The target was a phosphoesterase from Mycoplasma. Its binding site consisted mostly of loops, including a stretch that presented isoleucine, proline and arginine side by side, with a small contribution from a helix.

Target sequence: MKKILAISDNHGNKKIVDKILSIEEYDLAIHLGDSEFDSKWANSRFDYAVEGNNDFNGLPLEIKFTFEGLNFLIMHGHTRGIYVHNWDNLPIKIAKQENIDVLIHGHSHIPYIIEKQGVFTSCPGSTTIPRTSDGPTYSVYTIKNRKIYGEIKSIPML

The binder was an 83-residue miniprotein that met this surface with two helices.

Starting sequence: SRAERERQIARLKRQSIAYQPKALRTEIAAERAEDPEEKRRLEDLLKEQDASLMFLANALYEGDPPTPEEVRRAEELDRQLAQ

This is the structural model for those sequences.
Amino acid sequence: MKKILAISDNHGNKKIVDKILSIEEYDLAIHLGDSEFDSKWANSRFDYAVEGNNDFNGLPLEIKFTFEGLNFLIMHGHTRGIYVHNWDNLPIKIAKQENIDVLIHGHSHIPYIIEKQGVFTSCPGSTTIPRTSDGPTYSVYTIKNRKIYGEIKSIPML
Amino acid sequence: SRAERERQIARLKRQSIAYQPKALRTEIAAERAEDPEEKRRLEDLLKEQDASLMFLANALYEGDPPTPEEVRRAEELDRQLAQ
Repeated sequence: MKKILAISDNHGNKKIVDKILSIEEYDLAIHLGDSEFDSKWANSRFDYAVEGNNDFNGLPLEIKFTFEGLNFLIMHGHTRGIYVHNWDNLPIKIAKQENIDVLIHGHSHIPYIIEKQGVFTSCPGSTTIPRTSDGPTYSVYTIKNRKIYGEIKSIPML
Repeated sequence: SRAERERQIARLKRQSIAYQPKALRTEIAAERAEDPEEKRRLEDLLKEQDASLMFLANALYEGDPPTPEEVRRAEELDRQLAQ
């Protein structure tokens, strides 16, 4: 059983990122963009990190990788047009078109997990500028026997 | 005092809950707006709402006693939400 920690859209709040990295157990850490820090900051903390629309750090816009027998595609999502009006359908379409098992993205600040039509899509939400009553969030994914499960985790306000 | 601190925390939590769906509605409206002037107005409003959310997240997460500036800003947010 392997765990992935995903953080997105911290918008310059490095304290919350470091706190989450200190309290969670994970085998892989990914950042889905809008850190607003340079690549040195991101690469010292995350195994994979992508560039968001508010970043000027030269990180890849998209990353494909294989982990625990699943094909992943990660992105911030702005370059594919993922936004607040299509977060629940466009990522599924992209994952199917790319023949990807798992697509994880940022940008919308709307945390979710959808498993539908043979693909798994998710957004961790924002640690800092939430768009839903979930408040500030991040996500953890667990992989066992080539199956992925996810949890959106709320950052407690005090 | 402890009681004053608890009252401020409750205020900040209430404000955060109120601003989160408001920002989402503003963002959807800005995305759908066809008039460039109205779109810019909504985008500017969203920037203000996001600044308020960032303030609230930091004030709640930091855990320190509120500064006088944080108290004044929380009072301003109450007035804005009452509109």

All structures and effects on binding described here came from computation rather than experiment. Each candidate was made from, and compared with, the working design, the best one found up to that point.

## Candidate 1: Glu27→Asp

With Glu27→Asp in the binder's first helix, affinity for the target was predicted to increase. Both acids formed a hydrogen bond to the target's Tyr83, lay against Tyr83 and Val84, and made a salt bridge with Arg131. The unchanged contacts left the gain unexplained, although a shorter side chain may have had less freedom to lose on binding. Asp27 entered the working design.

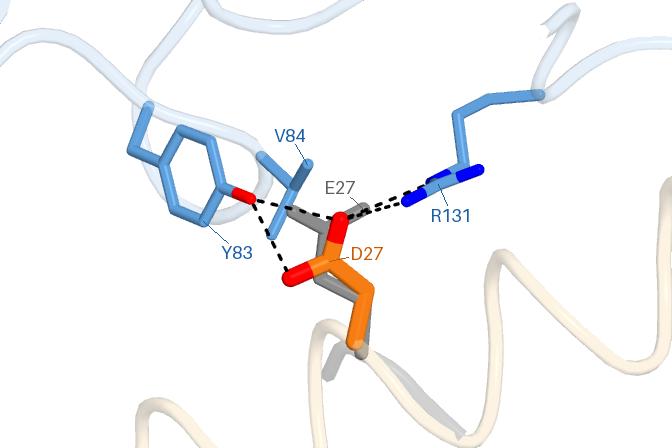
Glu27→Asp beside the target's Tyr83, Val84 and Arg131, with the old side chain in gray, the new one in orange and target residues in blue. Only one of the repeated predictions is pictured each time, with dashes for its possible hydrogen bonds; the description keeps to bonds found in a majority of the models.

## Candidate 2: Leu53→Ala

The thing to know about Leu53→Ala, in the second helix, was that it weakened the modelled interaction. Alanine still touched the target's Ile129, as leucine had, but presumably buried less nonpolar surface. Other contacts shifted in both directions, and the working design kept leucine.

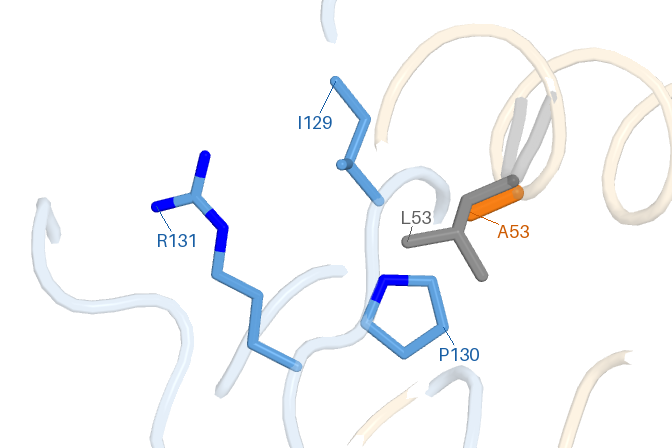
Leu53→Ala with the target's Ile129, Pro130 and Arg131.

## Candidate 3: Leu53→Tyr

Leu53→Tyr amounted to a predicted loss for binding. Tyrosine gave up leucine's contact with the target's Ile129 and only grazed Thr128, Pro130 and Met157, while the binder's Ala57 parted from Thr128. The larger ring apparently could not settle where leucine had, and the change was dropped.

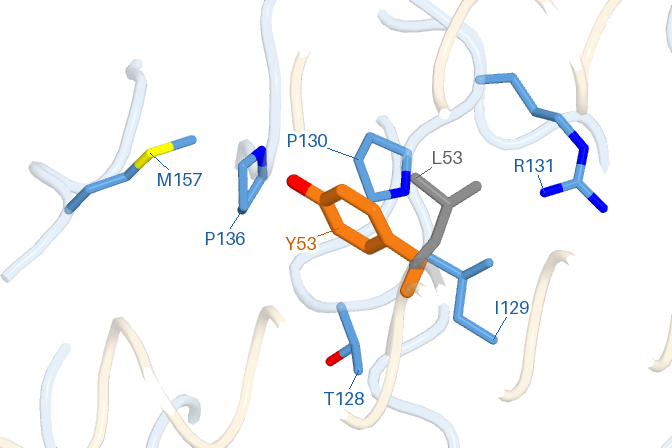
Leu53→Tyr among the target's Thr128 to Arg131, Pro136 and Met157.

## Candidate 4: Asp50→Ile

After Asp50→Ile in the second helix, expected affinity fell steeply. Aspartate had rested against the target's Ile129 and formed a salt bridge with Arg131. The variant could not be placed reliably on the target, so its contacts were unknown, but depriving the arginine of a polar partner was a plausible cause. Aspartate stayed.

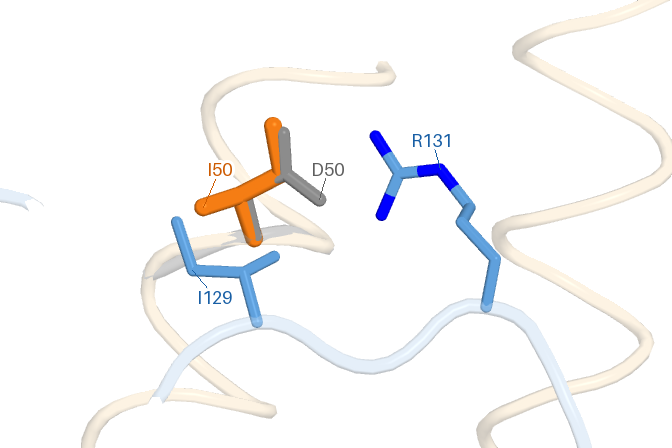
Asp50→Ile laid onto the earlier design's pose, near the target's Ile129 and Arg131.

## Candidate 5: Leu46→Lys and Leu53→Val

Together, Leu46→Lys and Leu53→Val in the second helix greatly weakened the predicted interaction. The binder's Leu46 had just brushed the target's Arg131, and Leu53 had leaned on the target's Ile129. No dependable bound arrangement emerged for the variant. Lysine may have repelled the arginine, or valine may have been too short to pack well, but the effects could not be separated. Neither change was kept.

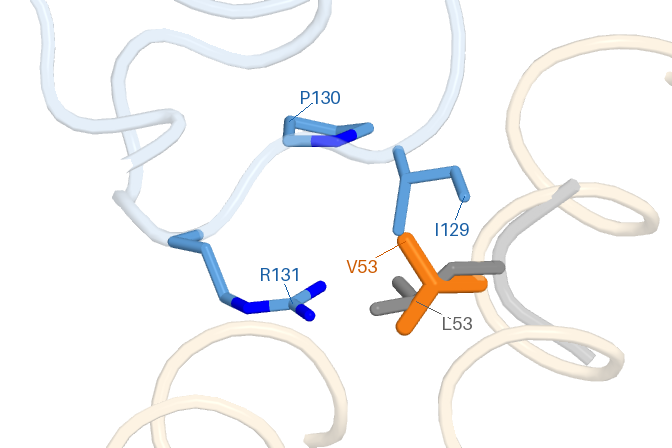
Leu53→Val with the target's Ile129, Pro130 and Arg131.

## Candidate 6: Asp50→Trp

Asp50→Trp came out as a large loss for computed binding. Again the binder's placement was uncertain. Tryptophan could not reproduce aspartate's salt bridge to the target's Arg131, and its bulk may also have crowded the loop around Ile129. The change was set aside.

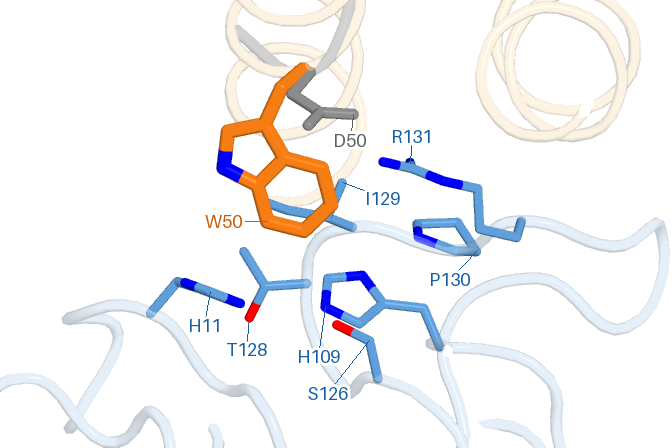
Asp50→Trp laid onto the earlier design's pose, with target residues including His11, His109, Ile129 and Arg131.

## Candidate 7: Ile9→Tyr and Leu24→Gly

With Ile9→Tyr and Leu24→Gly in the first helix, affinity was predicted to decrease sharply. Ile9 had touched the target's Leu158, and Leu24 had lain against the target's Val84 and Arg131. The variant yielded no trustworthy model of the complex. Glycine removed a nonpolar side chain and may have loosened the helix, but the tyrosine could also have been responsible. Both changes were discarded.

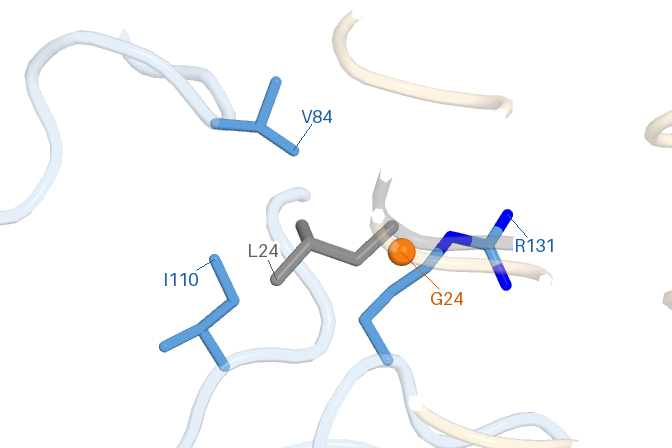
Leu24→Gly facing the target's Val84, Ile110 and Arg131.

## Candidate 8: Leu53→Gln

The main point about Leu53→Gln was that it weakened the modelled interaction. Glutamine preserved the contact with the target's Ile129, although its polar amide was probably a poorer match for that hydrocarbon. Elsewhere, the binder's Gln20 and Tyr61 lost touch with the target's Thr132 and Ile155, respectively. Leucine remained.

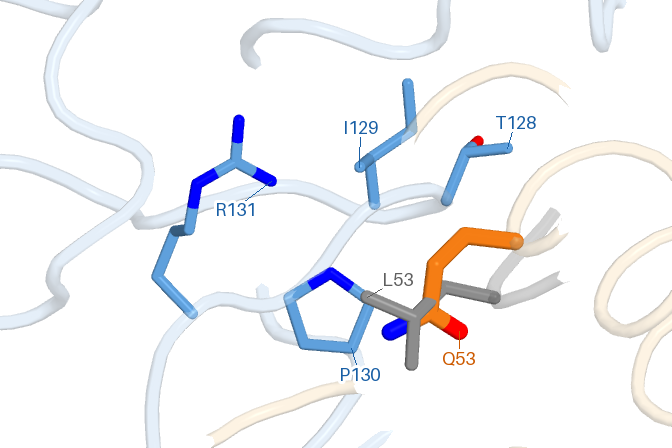
Leu53→Gln beside the target's Thr128 to Arg131.

## Candidate 9: Gln20→Ala

Gln20→Ala, in the first helix, amounted to a large predicted gain for binding. Glutamine had contacted the target's Pro130 and Thr132, and alanine touched both plus Arg131. The binder's neighbouring Pro21 also reached the target's Thr132 and Ser133. A smaller residue making more contacts suggested that glutamine had held the helix away from the loop. Ala20 joined Asp27 in the working design.

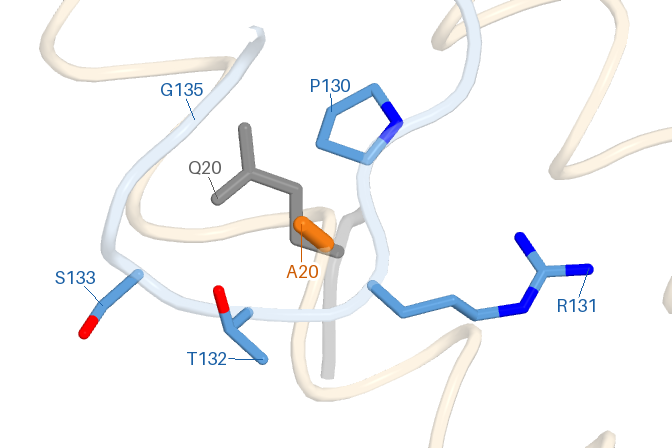
Gln20→Ala against the target's Pro130 to Ser133 and Gly135.

## Candidate 10: Leu53→Ile

Under Leu53→Ile, affinity was expected to decrease. In the working design, leucine now touched both Ile129 and Pro130 of the target, whereas isoleucine reached only Pro130. The binder's Leu60 also lost the target's Met157, while Glu62 gained packing against the target's Lys15. Since the two isomers were similarly nonpolar, shape probably made the difference. Leucine was retained.

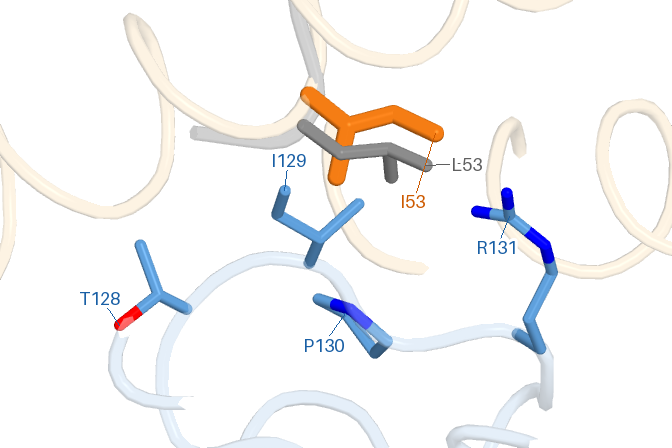
Leu53→Ile beside the target's Thr128 to Arg131.

## Candidate 11: Leu12→Phe and Asp50→Asn

Together, Leu12→Phe and Asp50→Asn strengthened the predicted interaction. Position 12, in the first helix, had no consistent target contact with either side chain. Asn50 stayed against the target's Ile129 and replaced the salt bridge to Arg131 with a hydrogen bond.

Read alongside the isoleucine and tryptophan variants, this suggested that position 50 needed a compact polar partner for the arginine, though not necessarily a charged one. Neither change was tested alone, so neither could take the credit. Both entered the working design.

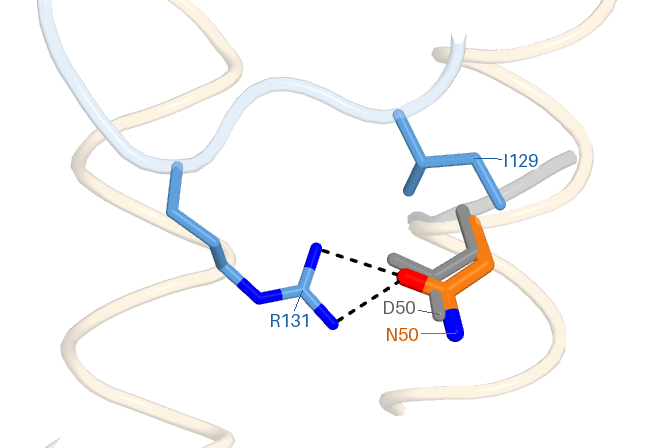
Asp50→Asn with the target's Ile129 and Arg131.

## Candidate 12: Arg2→Glu

Arg2→Glu was essentially a non-event for computed binding. Neither residue, at the start of the first helix, made lasting contact with the target, which probably explained why reversing the charge mattered so little. The working design kept arginine.

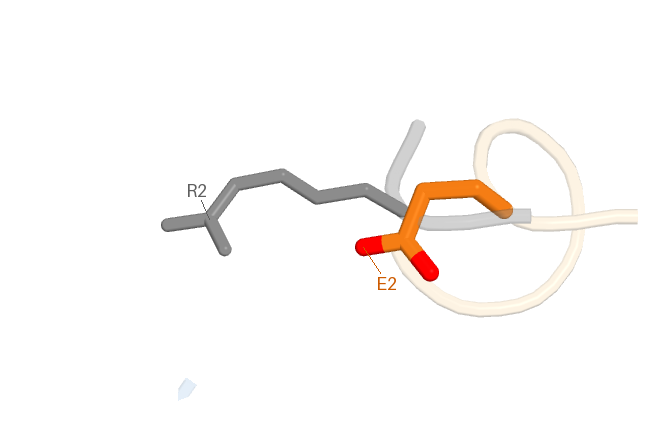
Arg2→Glu, with no target residue close enough to be drawn.

## Candidate 13: Ala57→Leu

With Ala57→Leu in the second helix, predicted affinity dropped greatly. Leucine kept alanine's contact with the target's Thr128 and added Pro136, and the binder's Lys13 gained a hydrogen bond to the backbone of the target's Ile155. These additions did not explain the loss. One possibility was that the larger side chain strained a close fit. Alanine stayed.

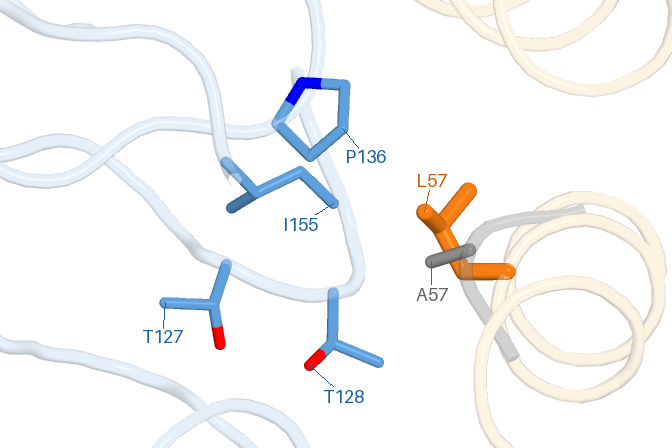
Ala57→Leu among the target's Thr127, Thr128, Pro136 and Ile155.

## Candidate 14: Asp27→Phe

The thing to know about Asp27→Phe was that it severely weakened the modelled interaction. The ring still lay against the target's Tyr83 and Val84, but the hydrogen bond to Tyr83 and the salt bridge with Arg131 disappeared. Nearby, the binder gained contacts with the target's His85 and lost others with Ile110 and Arg131. Packing apparently could not replace the carboxylate that both aspartate and glutamate had supplied, and Asp27 was kept.

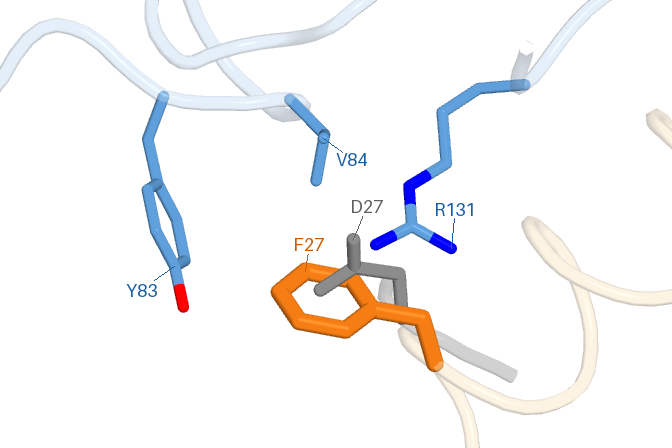
Asp27→Phe beside the target's Tyr83, Val84 and Arg131.

## Candidate 15: Ala20→Gln

Ala20→Gln, which restored the starting residue, came out as a large predicted loss for binding. Position 20 no longer touched the target's Arg131, and the binder's Ile17 and Pro21 lost their contacts with the same loop. New contacts with the target's Pro136 and Met157 evidently did not compensate. The reversal supported the idea that a small residue let the helix approach the loop, and Ala20 remained.

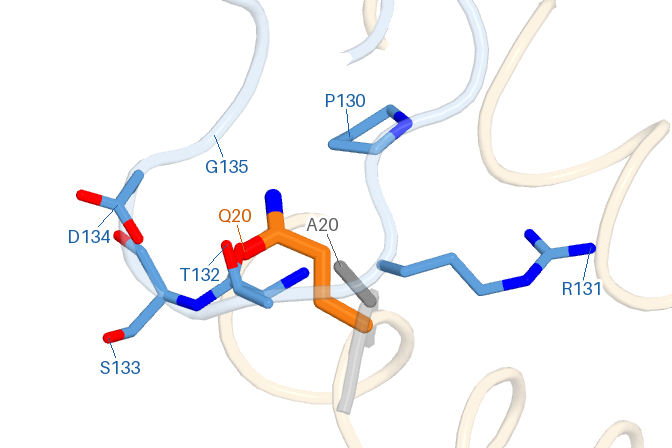
Ala20→Gln against the target's loop from Pro130 to Gly135.

## The final design and what the target favored

The best design was candidate 11, carrying Leu12→Phe, Gln20→Ala, Glu27→Asp and Asp50→Asn. It was predicted to bind far better than the starting design, with a confidently modelled interface.

Final sequence: SRAERERQIARFKRQSIAYAPKALRTDIAAERAEDPEEKRRLEDLLKEQNASLMFLANALYEGDPPTPEEVRRAEELDRQLAQ

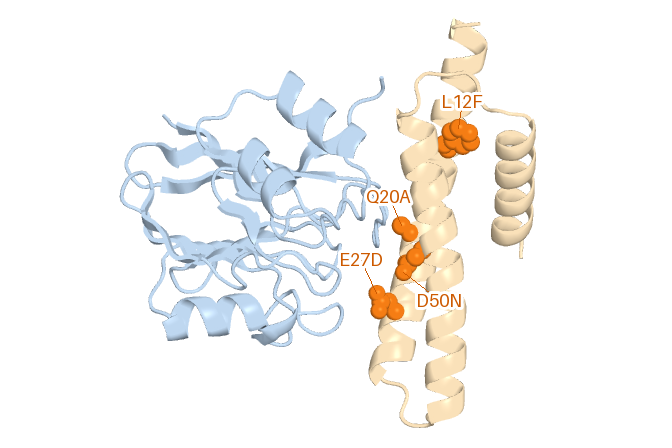
The whole final complex, with the target in pale blue, the binder in pale orange and side chains that differ from the start as orange spheres.

The predictions favored a binder fitted closely around the target's loop from Thr128 to Ser133, with two polar partners for Arg131. These were an acid at binder position 27, preferably aspartate, which also bonded to the target's Tyr83, and asparagine or aspartate at position 50.

Around them, the models preferred alanine at binder positions 20 and 57, and leucine at 53 against the target's Ile129 and Pro130. The binder's Leu24, Met54 and Tyr61 supplied further packing, and Asn58 a hydrogen bond to the target's Asn13, although their individual contributions were not isolated.

The changes to avoid, on these predictions, were hydrophobic replacements for the arginine's partners, longer side chains at 20 or 57, and departures from leucine's size, shape or nonpolar character at 53.